# Shaping a nanobody interface against 5-hydroxyisourate hydrolase

The target is 5-hydroxyisourate hydrolase from Pseudomonadota: MVTHGLAGGGTGMISLSTHALDTLSGRPMQGLQVVLERFDGESWWEMSAAATNEDGRIREWPELEVSGLTAGRYRLTFDLQAWCQQHDRPVFFPEATLTFELDSSLPHYHIPLLFAGYGFSTYRGS

The starting binder is a nanobody (VHH): QVQLQESGGGLVQAGGSLRLSCAASGTLSGVLMTGWYRQAPGKERELVASIFFNGNLVYADSVKGRFTISRDNAKNTVYLQMNSLKPEDTAVYYCAVITVIEDEDDDFPMYWGQGTQVTVSS

The site on the target combines strand residues, including H19, L21, R57, H108, H110 and L114, with the loop around T23 and the tail from G119 to S126. The starting nanobody meets target T23 and its neighbours through framework residues Y37 and L47, along with M33 in CDR1 and F52 in CDR2. Its CDR3 loop reaches across target H19, L21, H110 and Y123.

Residues are numbered sequentially along each chain, without an antibody numbering scheme. All structures and outcomes here come from prediction rather than measurement. Each trial mutates the current lead, the best design up to that point.

## The CDR3 loop

Here is what I101M is predicted to do to this binder: it leaves affinity about the same. The methionine keeps the isoleucine's contact with target H110 and also reaches H19, while its backbone forms a hydrogen bond to Y123. Binder Y37 gains packing against target T23, but binder E44 loses its salt bridge to target R27. These changes bring no net benefit, and the starting design remains the current lead.

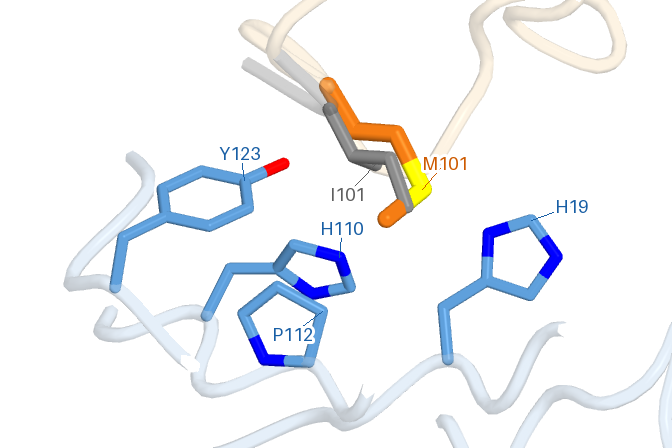
I101M near target H19, H110, P112 and Y123, with the old side chain in gray, the new one in orange and target residues in blue. Throughout, dashed lines are the polar contacts of just the one model drawn; the text goes by what most predictions agree on, which may be fewer bonds.

With E104I, the modelled complex seems about as tightly bound. The hydrogen bond from this residue's backbone to target R59 disappears, as does the salt bridge from binder E44, and the isoleucine only grazes target H108 and S126. It appears to find little surface to bury against, and the mutation is not kept.

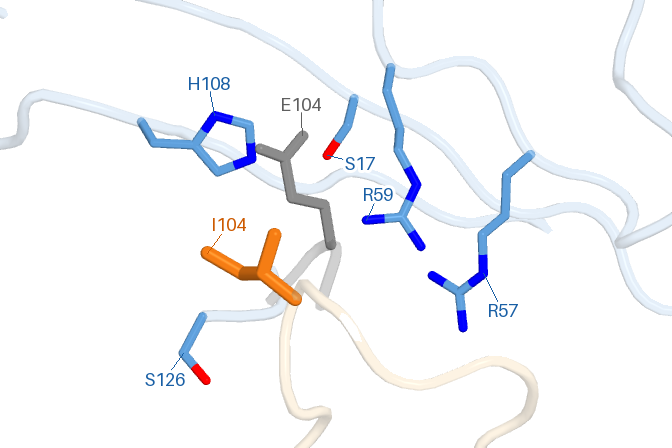
E104I with target S17, R57, R59, H108 and S126.

The predicted effect of I98R on binding is negative. The original isoleucine rests against target L21, whereas the arginine variant cannot be placed reliably on the target. A charge is plausibly unwelcome beside this leucine, although there is no dependable structure to confirm it. I98 stays.

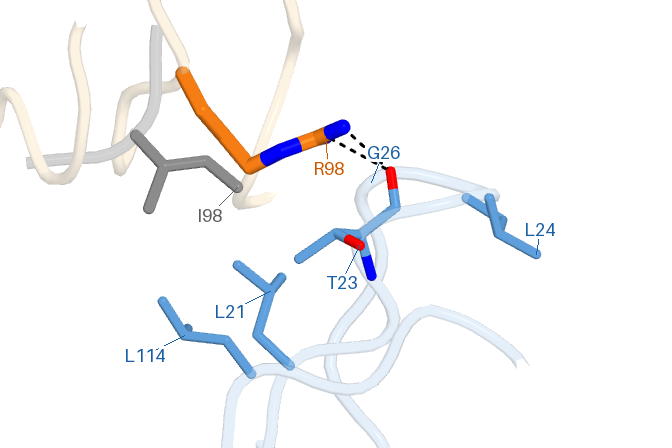
I98R with target L21, T23, L24, G26 and L114.

The next trial, N56R+I101P, lowers predicted affinity. In the current lead, N56 of CDR2 has no stable partner and I101 lies against target H110; the double mutant has no trustworthy binding arrangement. Proline may distort CDR3 by restricting its backbone, or arginine may fit poorly in CDR2. The trial cannot separate these explanations, and both mutations are dropped.

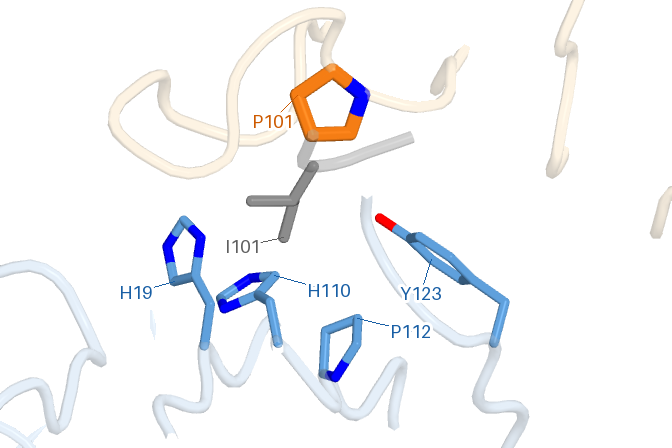
I101P with target H19, H110, P112 and Y123.

## CDR1, CDR2 and the target's tail

With F52W+E102P, the complex seems about as tightly bound in the prediction. Tryptophan preserves the phenylalanine's contact with target T23 and extends to L114, while position 102 makes no lasting contact as either residue. Binder W112 gains a contact with target G26, and binder M33 loses its contact with T23. A larger ring appears tolerable at 52, but the pair is not adopted.

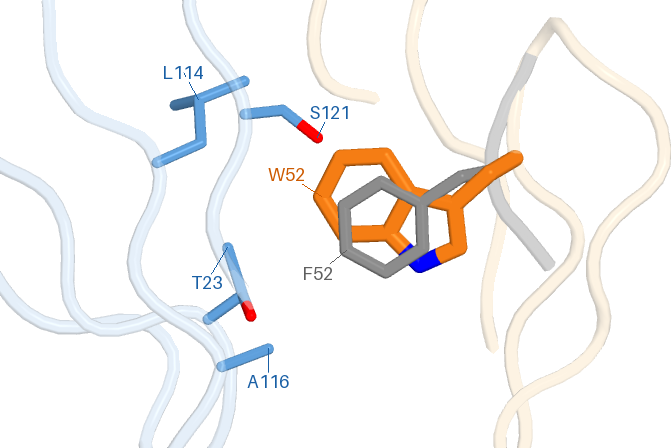
F52W with target T23, L114, A116 and S121.

The computed effect of G30R+N56M on binding is strongly positive. Where the asparagine had no steady partner, M56 lies against target G119 and F120, a reasonable setting for a flexible, nonpolar side chain. Position 30 stays unengaged. Elsewhere, binder I101 reaches target L21 and binder D103 forms hydrogen bonds with target S17 and R59, although the E44 salt bridge is lost. The methionine offers the most visible explanation, but its share is not isolated. Both mutations enter the current lead.

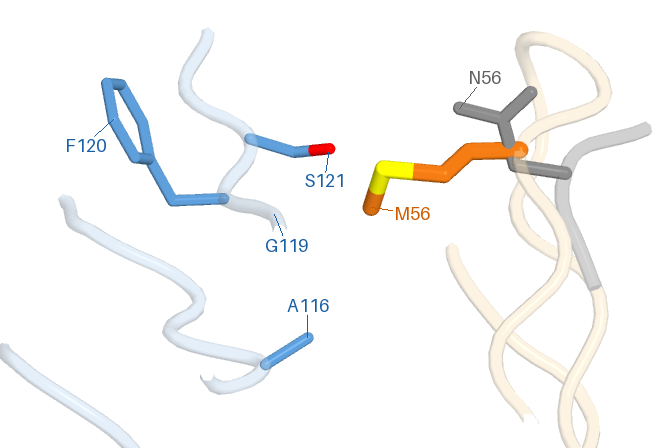
N56M with target A116, G119, F120 and S121.

Here is what N54D does in the model: it raises affinity. The asparagine only brushes target S121, whereas the aspartate forms a hydrogen bond with it. A carboxylate is a good acceptor for a serine hydroxyl, which probably outweighs the contact lost between binder I98 and target T23. D54 is carried forward.

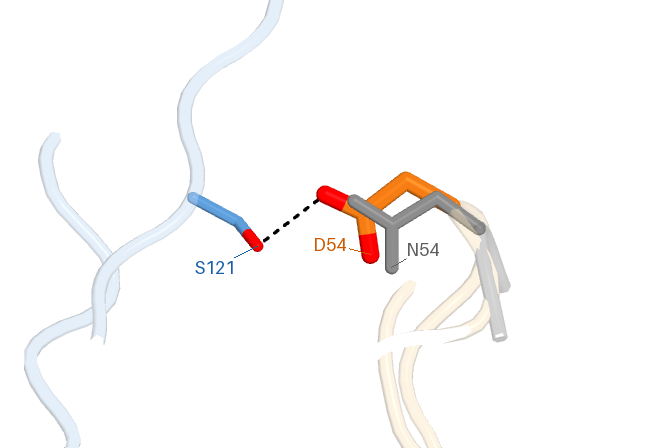
N54D with target S121.

With F52S, the modelled complex seems far more loosely bound. In the current lead, the phenylalanine covers target T23, L114 and A116; serine gives up all of these and scarcely reaches S121. Together with the earlier tolerance of tryptophan, this suggests that the patch needs a large side chain to shield it from water. F52 is retained.

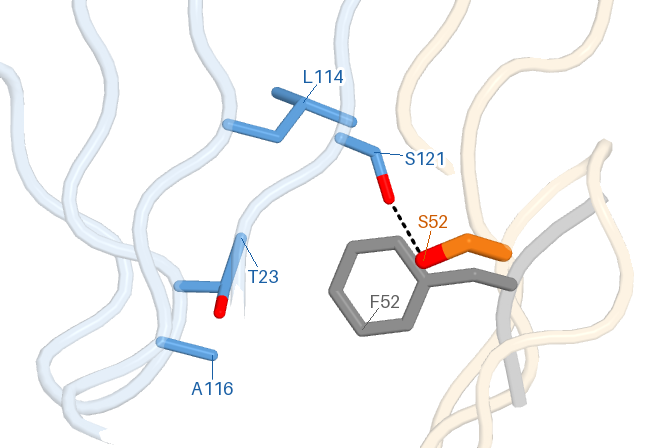
F52S with target T23, L114, A116 and S121.

The expected effect of R30G+L32V on binding is negative. Position 30 has no steady contact before or after its return to glycine, and valine at 32 touches target L114 and Y123 just as leucine does. The contacts therefore do not explain the decline, which could come from either mutation. The current lead is unchanged.

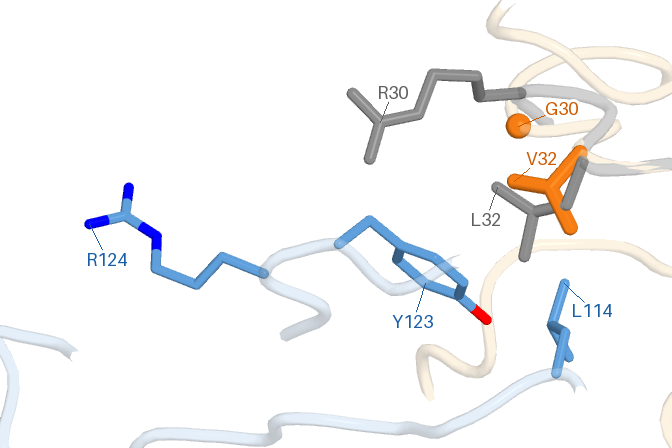
R30G+L32V with target L114, Y123 and R124.

Introducing D54F+V100R sharply lowers predicted affinity. F54 leans against target S121 but cannot replace the aspartate's hydrogen bond. In CDR3, R100 keeps the valine's contact with target Y123 and adds a hydrogen bond to the backbone of R124. Target T23 meanwhile loses binder F52 and regains binder I98. The missing serine bond and the added bulk are both plausible causes, and neither mutation is kept.

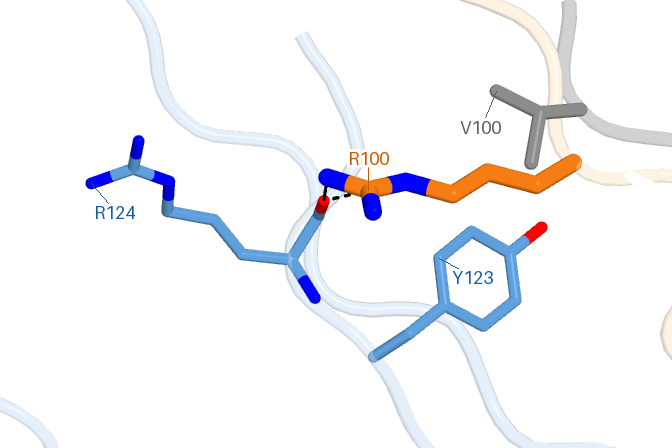
V100R with target Y123 and R124.

## CDR3 and the histidine-bearing strands

With E104D+F108M, the predicted complex seems more tightly bound. F108 lies against target L21, R27 and P28, whereas M108 keeps L21 and settles among target H19, P112, L114 and Y123. Shortening the acid at 104 removes only a faint contact with target S126. A flexible methionine may fit this largely nonpolar cluster better than a rigid ring, though D104 could also help the loop rearrange. The pair joins the current lead.

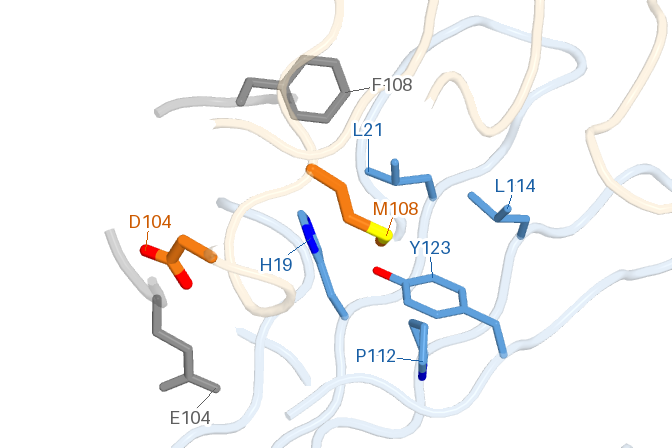
E104D+F108M, with the old binder overlaid on the new pose, beside target H19, L21, P112, L114 and Y123.

The effect of V58A+D106S on computed binding is negative. D106 forms hydrogen bonds with target S17, H108 and H110, and another through its backbone to R57. Serine still touches H110 and makes backbone bonds to it and R57, but loses S17 and H108. In CDR2, alanine at 58 gives up a marginal contact with target L24, while binder F52 regains A116. The thinner polar network is a likely cause, although V58A may contribute. Both are discarded.

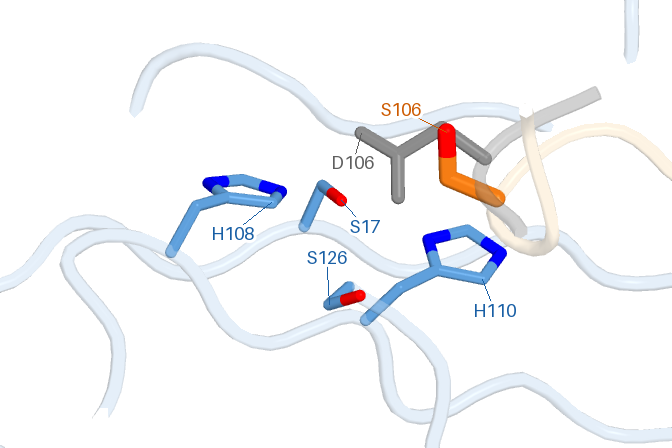
D106S with target S17, H108, H110 and S126.

Here is what I98F+D105S is expected to do: it lowers affinity. Phenylalanine at 98 stays on target L21 but exchanges L114 for T23 and G26, and serine at 105 loses the aspartate's contact with target S126. Either a poorer fit of the ring or a less anchored loop could be responsible. The current lead stands.

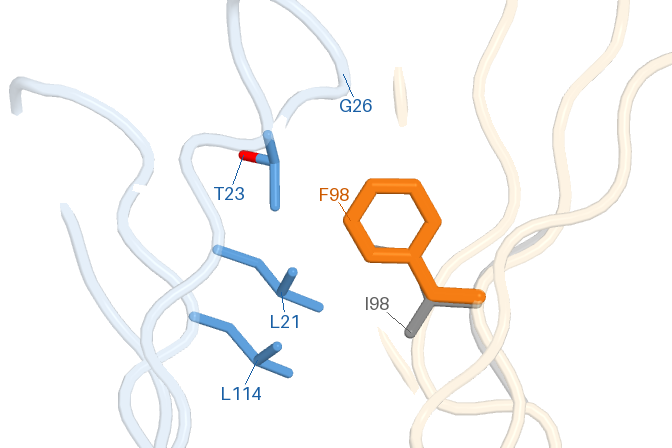
I98F with target L21, T23, G26 and L114.

With P109E, the modelled complex seems more tightly bound. Neither residue at 109 holds a steady contact, so the effect is presumably indirect, perhaps because removing proline frees the backbone. Binder D105 gains a hydrogen bond to target H108, and binder F52 and F53 gain contacts with target A116 and S121, respectively. In exchange, binder L32 leaves target L114, and binder D106 loses its bonds to target S17 and R57. E109 is carried forward.

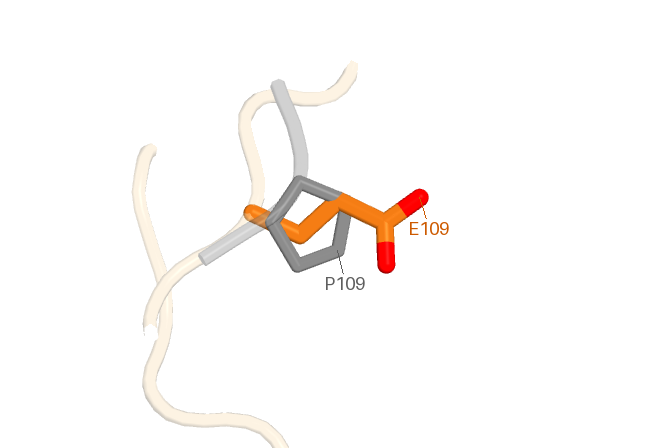
P109E, with no target residue near enough to be drawn.

The predicted effect of F52Y+D105R on binding is roughly neutral. Tyrosine keeps target T23 and L114, adds a hydrogen bond to T23 and trades A116 for S121, which binder F53 releases. Arginine at 105 replaces the hydrogen bond to target H108 with packing, while still touching H110 and bonding to S126 through its backbone. The mutations may each be tolerated or may offset one another, and they are not adopted.

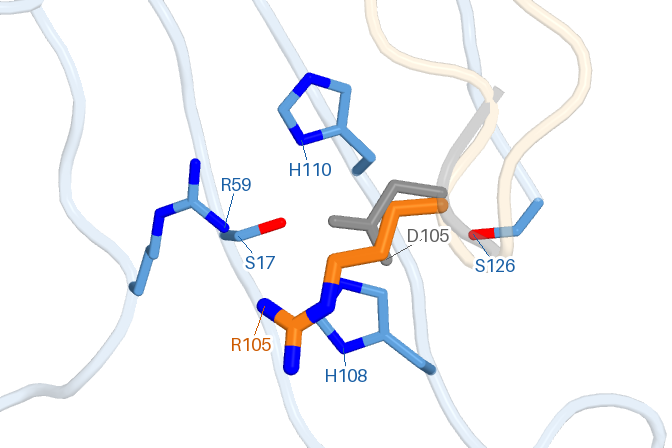
D105R with target S17, R59, H108, H110 and S126.

The pair R30L+D107K reduces computed affinity. D107 forms hydrogen bonds with target H19 and H110 and a salt bridge with R57, whereas lysine merely skims R57. Leucine at 30 turns a glancing contact with target Y123 into real packing, and the contact changes that accompanied P109E are reversed. Placing a positive charge beside an arginine is the likeliest cause, though it is not tested alone. R30 and D107 remain.

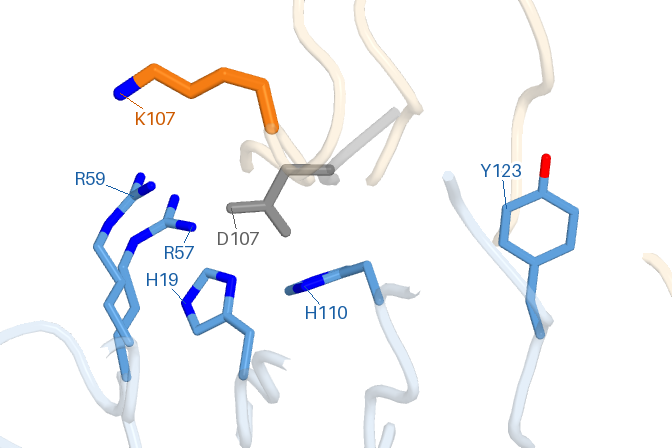
D107K with target H19, R57, R59, H110 and Y123.

With I98F+D105Y, the predicted complex seems far more loosely bound. This time F98 touches target L21 and L114, as isoleucine does. Tyrosine at 105 rests on target H108 but lacks the aspartate's hydrogen bonds to H108 and S126 and its contact with H110. Nearby, binder D107 loses its packing against target H110, and binder M108 its backbone bond to target Y123. The disturbance seems to spread along CDR3, though either ring could contribute, and the pair is rejected.

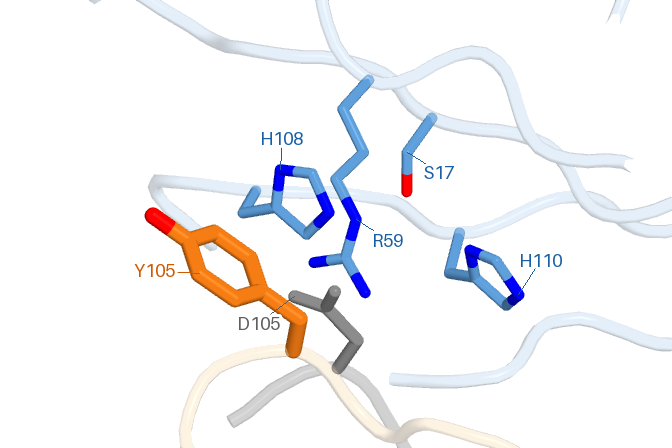
D105Y with target S17, R59, H108 and H110.

## CDR1 beside target Y123

The modelled effect of L32H on binding is strongly negative. Histidine leaves the leucine's partner, target Y123, to touch L114 and form a hydrogen bond with S121. Binder F53 and D54 both lose their hold on that serine, and binder F52 loses target L114. The new polar group appears to compete with CDR2 for the same partners, so L32 is retained.

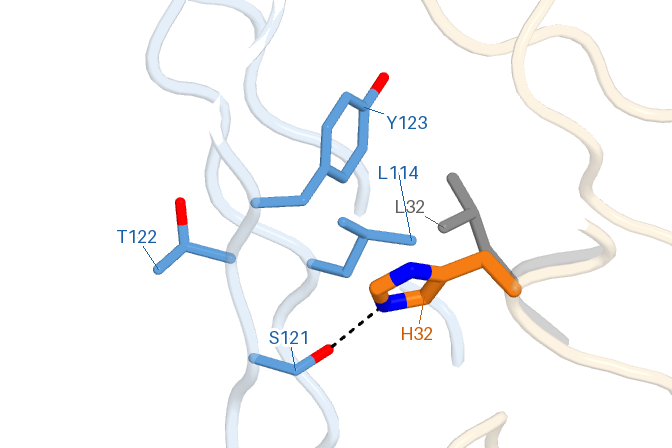
L32H with target L114, S121, T122 and Y123.

## The interface as a whole

The best design carries G30R+N54D+N56M+E104D+F108M+P109E. It is predicted to bind far better than the starting nanobody, and its interface is modelled with confidence.

Its sequence is: QVQLQESGGGLVQAGGSLRLSCAASGTLSRVLMTGWYRQAPGKERELVASIFFDGMLVYADSVKGRFTISRDNAKNTVYLQMNSLKPEDTAVYYCAVITVIEDDDDDMEMYWGQGTQVTVSS

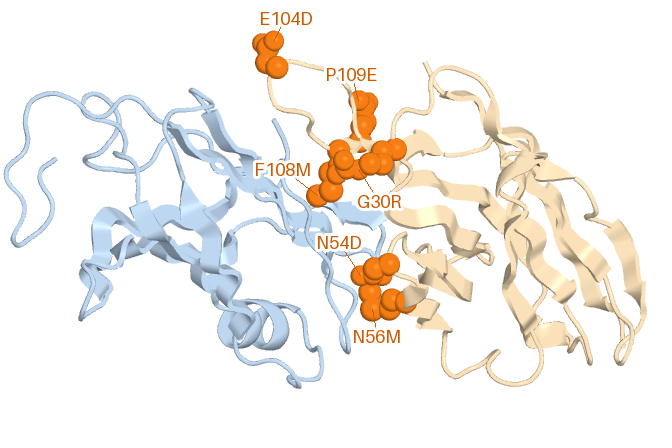
The whole final complex, with the target in pale blue, the binder in pale orange and side chains that differ from the start as orange spheres.

The predictions favor a binder that covers the target's nonpolar surface with side chains of suitable shape. That means an aromatic ring at 52 over target T23, L114 and A116, isoleucine at 98 against L21 and L114, and aliphatic residues at 32 and 100 against Y123. Methionine appears to suit position 56, beside target F120, and position 108, among target L21, P112, L114 and Y123, although each arrives with a second mutation. Framework Y37 and L47, never mutated here, hold the backbone of target T23 and L24.

Around this core, the predictions favor aspartates: at 54 for target S121, and from 105 to 107 for target H19, R57, H108, H110 and the end of the tail. They also prefer glutamate to proline at 109, despite its lack of direct contact. They disfavor serine at 52, histidine at 32 and arginine at 98. Paired mutations further caution against a ring at 54 or 98, a positive charge at 100 or 107, and serine or tyrosine in the acidic stretch of CDR3. On this target, a new contact is not expected to help if it comes at the cost of the surrounding network.